Residue replacements in a nanobody designed against a Mesorhizobium DUF982 protein

The target is a DUF982 domain-containing protein from Mesorhizobium.

Target sequence: MDQLHFFSPVRISRGQGHPAEEIDSVAEAMMFLRKWPTGRRGPVYQCALNCCSAALSGQMSAEEARKAFTGFARITRLLDDDMALPVGGEGKASVHALRR

Starting nanobody: EVQLVESGGGLVQPGGSLRLSCAASGFISFRKSMYWVRQAPGKGLEWVSEISSRSGYTKYPQSVRGRFTISRDNAKNTLYLQMNSLRPEDTAVYYCAKIIYGGFLGSDLEDYFVRGQGTLVTVSS

In silico complex, binder last:
Amino acid sequence: MDQLHFFSPVRISRGQGHPAEEIDSVAEAMMFLRKWPTGRRGPVYQCALNCCSAALSGQMSAEEARKAFTGFARITRLLDDDMALPVGGEGKASVHALRR
Amino acid sequence: EVQLVESGGGLVQPGGSLRLSCAASGFISFRKSMYWVRQAPGKGLEWVSEISSRSGYTKYPQSVRGRFTISRDNAKNTLYLQMNSLRPEDTAVYYCAKIIYGGFLGSDLEDYFVRGQGTLVTVSS
Repeated sequence: MDQLHFFSPVRISRGQGHPAEEIDSVAEAMMFLRKWPTGRRGPVYQCALNCCSAALSGQMSAEEARKAFTGFARITRLLDDDMALPVGGEGKASVHALRR
Repeated sequence: EVQLVESGGGLVQPGGSLRLSCAASGFISFRKSMYWVRQAPGKGLEWVSEISSRSGYTKYPQSVRGRFTISRDNAKNTLYLQMNSLRPEDTAVYYCAKIIYGGFLGSDLEDYFVRGQGTLVTVSS
């Protein structure tokens, strides 16, 4: 089975000024999720884990799993882009970083 | 099982240039993001450059931006760091490194990187 590569990697980091890690396949996303702290495994974590598992079993595309993993990364503030979401982030505020 | 060997360090005057190399052997491939990190005497580990394998990104902290350039040659399985306009504060042991998956979840950078033995760069008159 291929690693189910993403069209583009999901880049994660702890924030600006920190190096990033690229997650570029379903297998790599699953490996990252399995290292995620047990006490911080809420619903968005479970969704990402379930989608990645479904993709590995052929029940979902790699890109669909990527979308779920990206949502997990966004909510947990891991995305290495200009995503400086406030608490309770729904991912809808597009220019909120400029207002803060 | 992954072996990273840095070379190219030495003594150089301020304003000078050096090119570091990192050869990888064993299982490692430069298909993943690779990094240069350094450790100055008496200091902790500091990240100084990053090159992605697929997204075309290079990334640098402000302290070296414009002076250091990371590159790779996948055919030779070799990572490079070109260091220009060197300053005395660049004196350090330089390591090439890769990140353990999920390594950013811990507290210290030293726990996140698998690195080689390092190569010493001394910038002094």

All structures and outcomes here are computed predictions rather than measurements, and real binding may differ.

The first design combines Lys32His and Tyr35Ala in the nanobody's CDR1 (residues are numbered sequentially along each chain). Lys32 forms a salt bridge with target Glu28 and hydrogen-bonds to the backbone of target Glu22, while Tyr35 rests on target Pro19 and bonds to the backbone of target Ala20. The design ranks lower than the start and has no reliable pose. Both shorter side chains probably fall short of their former partners.

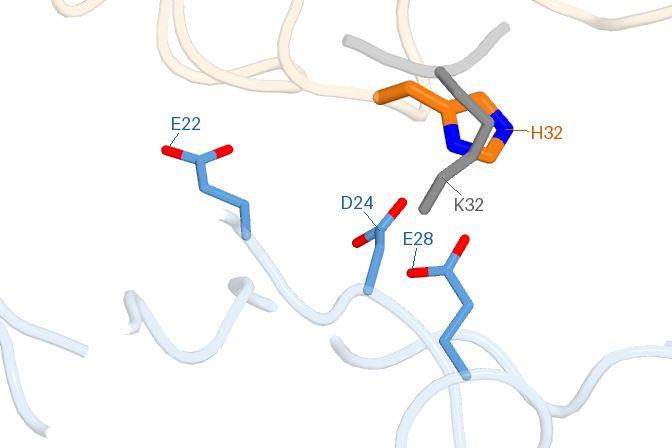
Lys32His near target Glu22, Asp24 and Glu28, with the old side chain gray, the new one orange and target residues blue. In every panel, a dashed line is a polar contact in that particular model; the text follows the consensus of the predictions, so the two can differ.

Glu50Phe, Ser55Gly and Tyr112Lys come next. Glu50 pairs with target Arg11 and bonds to the backbone of target Ala20, Ser55 grazes target Glu22, and Tyr112 hydrogen-bonds to target Arg14. The modelled interface improves, and this becomes the working design. In a shifted pose, Phe50 lies against target Arg11 and Ala20, while Gly55 and Lys112 make no lasting contact. Binder Lys32 gains a salt bridge to target Asp24. The ring may cover the arginine and alanine better than glutamate does, although its contribution is not isolated.

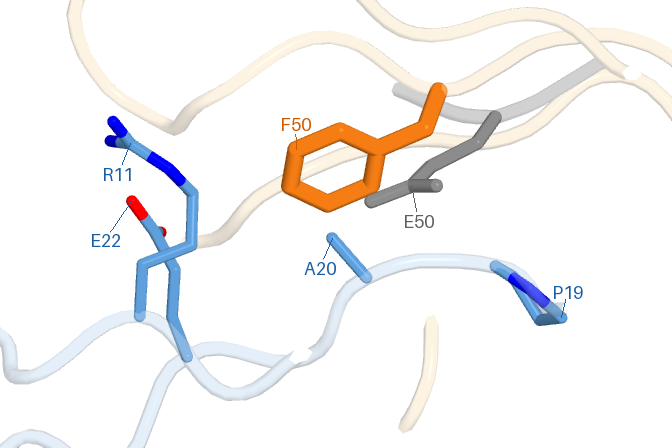
Glu50Phe beside target Arg11, Pro19, Ala20 and Glu22.

Arg31Asn, Ser33His and Ser52Lys replace an arginine with no regular partner and two serines that touch target Glu22, Ser52 only lightly. The calculation strongly disfavors the combination. No dependable pose emerges, possibly because the larger residues crowd that glutamate.

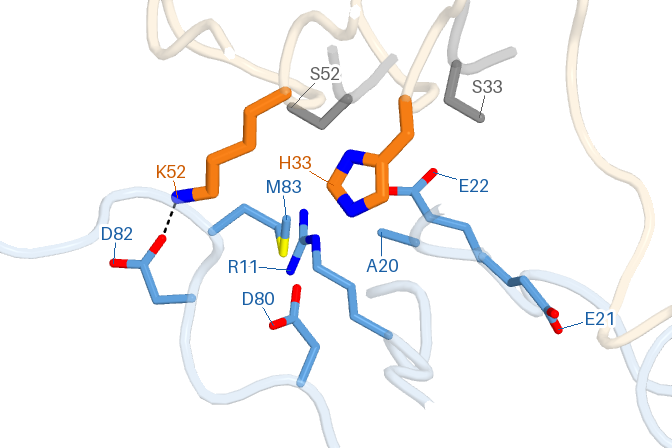
Ser33His and Ser52Lys near target Arg11, Ala20 and Glu22.

Phe50Glu, Tyr101Pro and Leu105Phe alter the ring on target Arg11 and Ala20, a CDR3 tyrosine on target Glu28, and a leucine that brushes target Lys35. The result is a predicted loss. The nanobody cannot be placed with confidence; removing two aromatic contacts or constraining CDR3 with proline could be responsible.

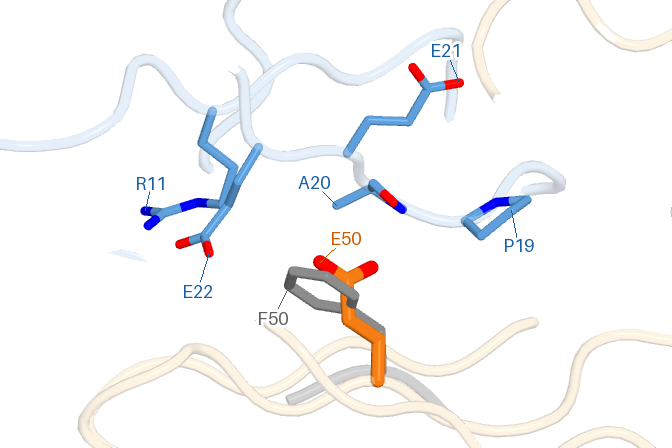
Phe50Glu, laid onto the working design's pose, near target Arg11 and Ala20.

Lys59His is paired with Leu105Gln. Lys59, in CDR2, bridges to target Asp80 and hydrogen-bonds to target Ser13 and the backbones of target Gly15 and His18; Leu105 just reaches target Lys35. This design ranks lower. The pose moves and both new residues make only glancing contacts, suggesting that histidine cannot sustain the polar network at position 59.

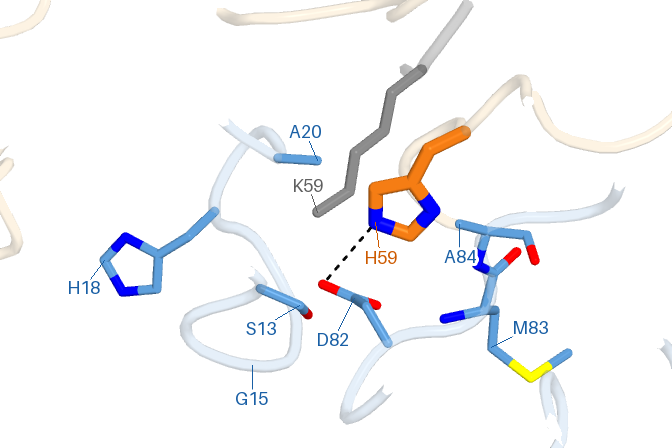
Lys59His near target Ser13, Gly15, His18 and Ala20.

Ser53Pro, Gly106Asp and Ser107Phe follow. Ser53 hydrogen-bonds to target Glu22 through both backbone and side chain, Gly106 has no consistent contact, and Ser107 skims target Arg14. The modelled interface deteriorates. In an altered pose, Pro53 sits against target Glu22, Phe107 meets target Pro19, and Asp106 finds no partner. Proline lacks both an amide hydrogen and a hydroxyl, so lost hydrogen bonding is a likely cost.

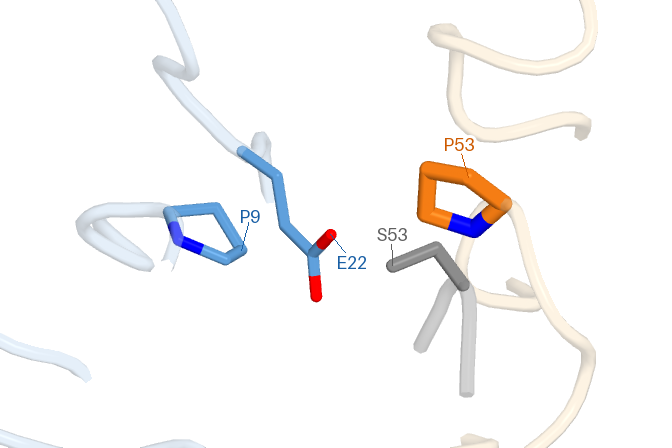
Ser53Pro beside target Pro9 and Glu22.

Ser52Phe and Thr58Val change CDR2 residues in faint contact with target Glu22 and Met83, respectively. A large predicted loss results, with no reliable pose. As with lysine earlier, position 52 may lack room for a bulky residue.

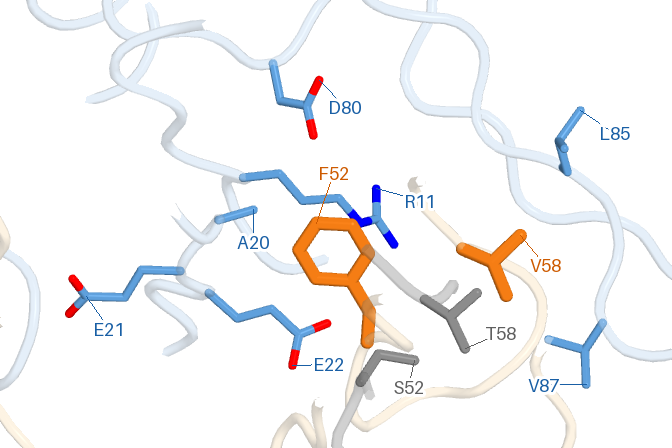
Thr58Val and Ser52Phe near target Arg11, Glu22, Asp80 and Leu85.

Gly106Ser and Ser107Glu revisit the unengaged CDR3 glycine and the serine that skims target Arg14. The calculation favors the pair, and both join the working design. Each new residue only grazes target Arg14, but the pose shifts: binder Ile99 meets target Glu21, binder Phe104 meets target Ile23, and the backbone of binder Leu105 bonds to target Arg14. The benefit may come from reseating the loop, helped by a negative charge near the arginine.

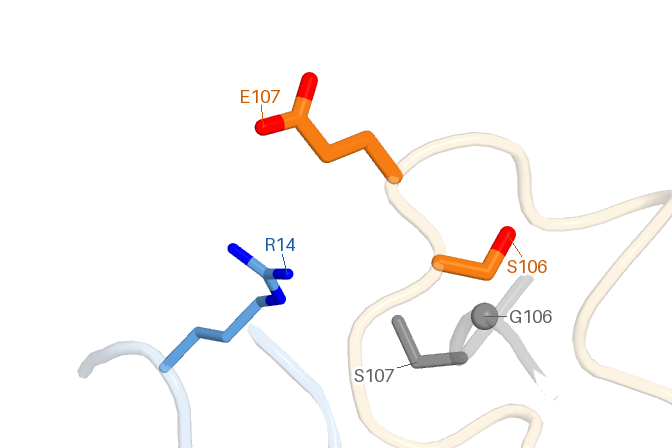
Ser107Glu and Gly106Ser near target Arg14, with the old binder laid onto the new pose.

Ser52Thr and Tyr57Arg replace the serine bordering target Glu22 and a tyrosine that lies against target Arg11 and Asp82 and bonds to target Asp80. Together they are predicted to destabilize the complex. Thr52 contacts target Arg11 and Glu22, but Arg57 brings a positive charge close to target Arg11, and repulsion may outweigh the added packing.

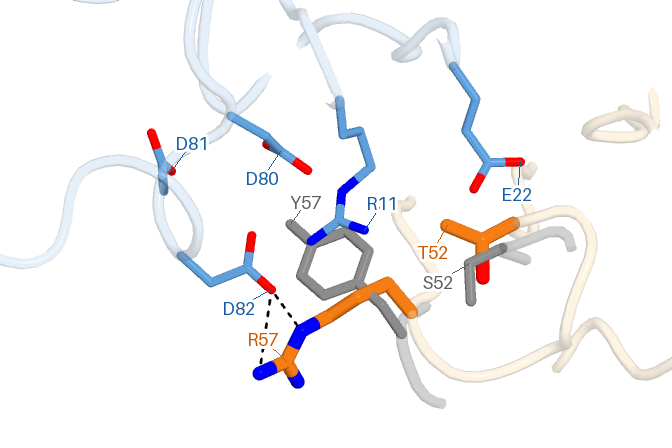
Tyr57Arg and Ser52Thr near target Arg11, Glu22, Asp80 and Asp82.

Another design carries Ser33Ala, Leu105Phe and Lys112Ile. Ser33 touches target Glu22, the Leu105 side chain rests on target Phe32 and Lys35, and Lys112 now pairs with target Glu21. It ranks lower. Ala33 keeps its contact, and Phe105 adds target Trp36 but loses the backbone bond to target Arg14. Ile112 has no partner, so the missing polar contacts plausibly account for the decline.

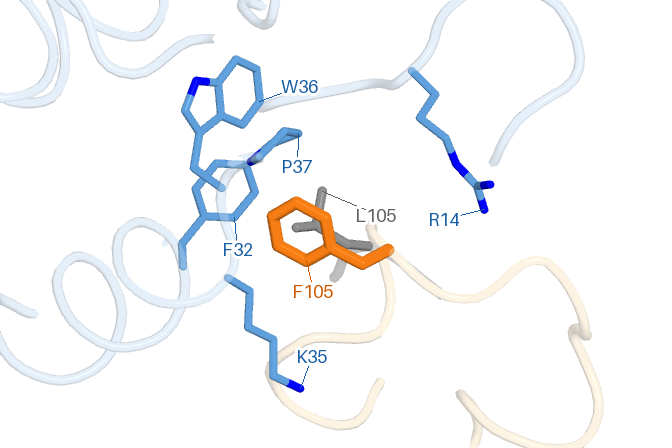
Leu105Phe among target Arg14, Phe32, Lys35 and Trp36.

Phe104Thr and Leu105Trp alter adjacent CDR3 residues: Phe104 covers target Glu21, Ile23 and Phe32, and Leu105 adjoins target Phe32 and Lys35. The modelled interface deteriorates sharply. Thr104 only brushes target Lys35, while Trp105 spreads over target Arg14, Lys35, Trp36 and Pro37. Extra bulk at 105 apparently cannot replace the hydrophobic packing at 104.

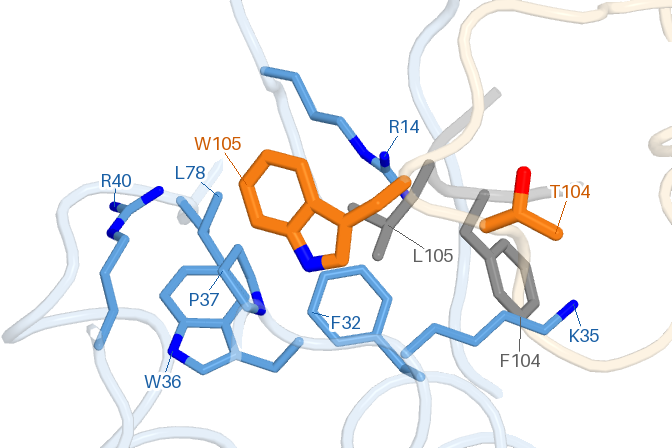
Leu105Trp and Phe104Thr near target Arg14, Phe32, Lys35 and Trp36.

Ser53Lys, Tyr57Ile and Phe104Thr change the hydrogen-bond donor to target Glu22, the ring on target Arg11, and the ring on target Ile23 and Phe32. The design ranks far lower and yields no trustworthy pose, probably because separate anchors are disturbed at once.

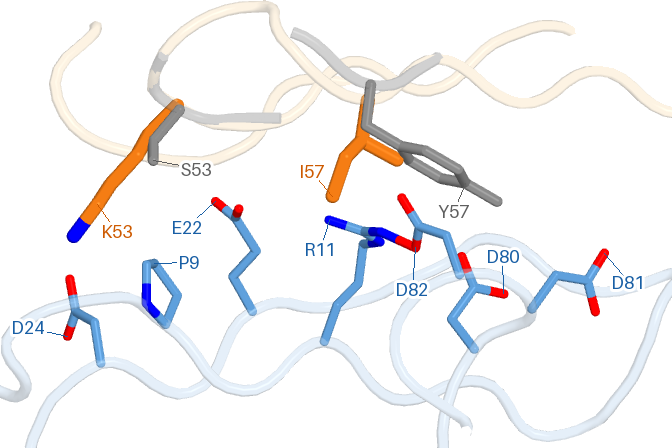
Tyr57Ile and Ser53Lys, laid onto the working design's pose, near target Arg11, Glu22 and Asp80.

Lys32His returns alongside Glu107Asp. Lys32 bridges to target Asp24 and Glu28, whereas Glu107 lightly touches target Arg14. The calculation disfavors this pair. The pose shifts and Asp107 forms a salt bridge with target Arg14, but His32 merely grazes target Glu28. Shorter and mostly neutral, histidine seems a poor match for this acidic patch.

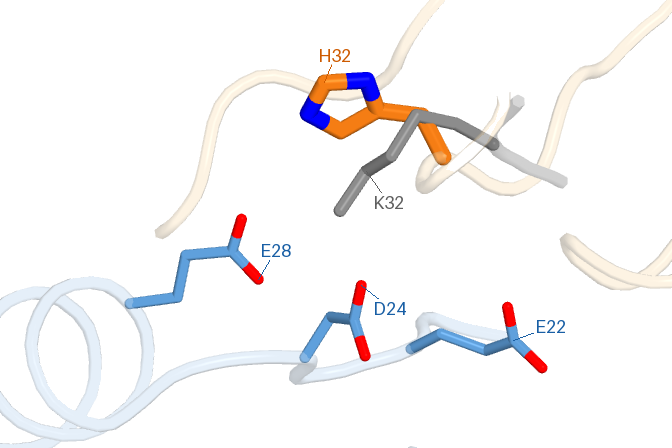
Lys32His facing target Glu22, Asp24 and Glu28.

Ser33Ala and Phe50Glu replace residues that both touch target Glu22, with Phe50 also covering target Arg11 and Ala20. The outcome is a predicted loss. Glu50 recovers its salt bridge to target Arg11 and its bond to target Ala20, and the Ala33 backbone bonds to target Glu22. These gains do not explain the result, though burying a carboxylate near target Glu22 may be costly.

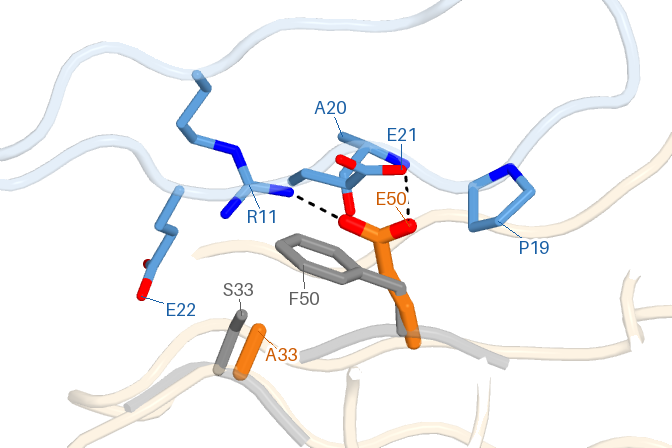
Phe50Glu and Ser33Ala near target Arg11, Ala20 and Glu22.

Ser33Ala is then combined with Lys59Gln. Ser33 lies on target Glu22, and Lys59 engages target Ser13, Gly15, Gln16, His18 and Asp80. The replacements are predicted to stabilize the complex, and both are kept. Ala33 retains its contact, while Gln59 rests on target Pro19 and bonds to the backbones of target His18 and Ala20. Binder Phe104 and Leu105 form new backbone bonds to target Lys35 and Glu21, respectively. Glutamine's amide, both donor and acceptor, may suit the target loop's backbone, though neither replacement is tested alone.

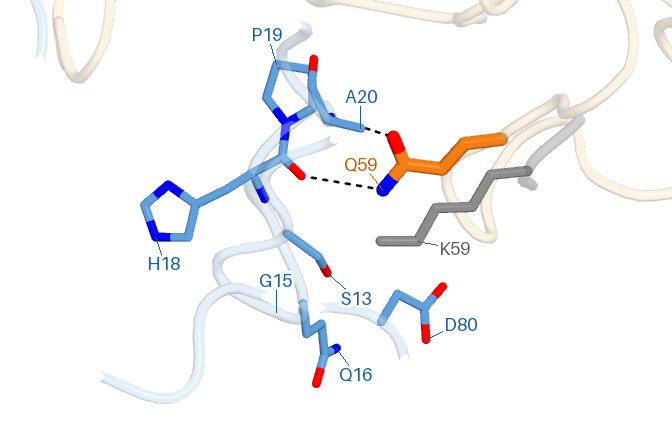
Lys59Gln near target Ser13, His18, Pro19, Ala20 and Asp80.

Ile28Asp in CDR1 and Gly56Asp in CDR2 replace residues with no lasting hold on the target. The design ranks far lower. Neither aspartate finds a regular partner, and binder Phe104 loses its backbone bond to target Lys35. The contacts do not explain so large a decline; altered loop shapes or added negative charge facing a partly acidic surface may contribute.

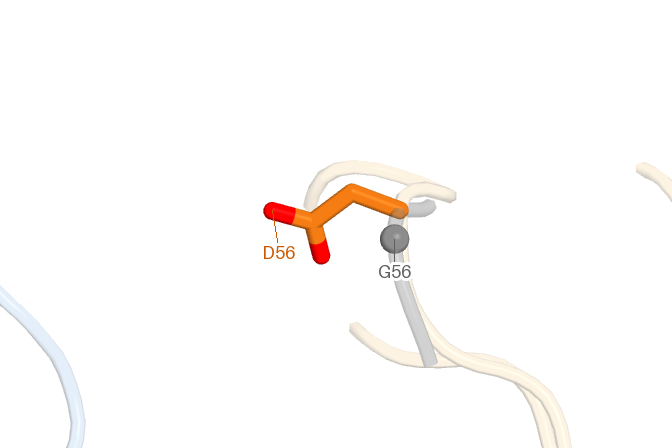
Gly56Asp, with no target residue near enough to be drawn.

The best design overall carries Ser33Ala, Glu50Phe, Ser55Gly, Lys59Gln, Gly106Ser, Ser107Glu and Tyr112Lys. It ranks far higher than the start, and its interface is predicted with confidence.

Final nanobody: EVQLVESGGGLVQPGGSLRLSCAASGFISFRKAMYWVRQAPGKGLEWVSFISSRGGYTQYPQSVRGRFTISRDNAKNTLYLQMNSLRPEDTAVYYCAKIIYGGFLSEDLEDKFVRGQGTLVTVSS

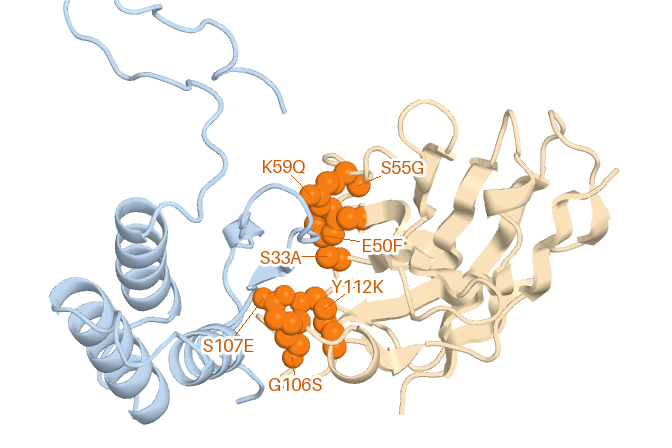
The final complex, with the target pale blue, the binder pale orange and the changed side chains as orange spheres.

Against this target, the predictions favor aromatic rings at binder positions 50 and 57 over target Arg11, with Phe104 and Leu105 covering the hydrophobic patch of target Ile23, Phe32 and Trp36. Binder Tyr35, Trp47 and Gln59 hold the target loop from His18 to Ala20, and small residues at 33, 52 and 53 fit around target Glu22, with Ser53 donating hydrogen bonds. Complementary charges complete the modelled interface: binder Lys32 pairs with target Asp24 and Glu28, binder Glu107 with target Arg14, and binder Lys112 with target Glu21, despite lying close to target Arg14. The calculation disfavors designs with bulky residues beside target Glu22, histidine at binder position 32 or 59, glutamate at 50, arginine at 57, threonine at 104, or aspartates at 28 and 56. Because every design changes several residues, these preferences for individual positions remain inferences.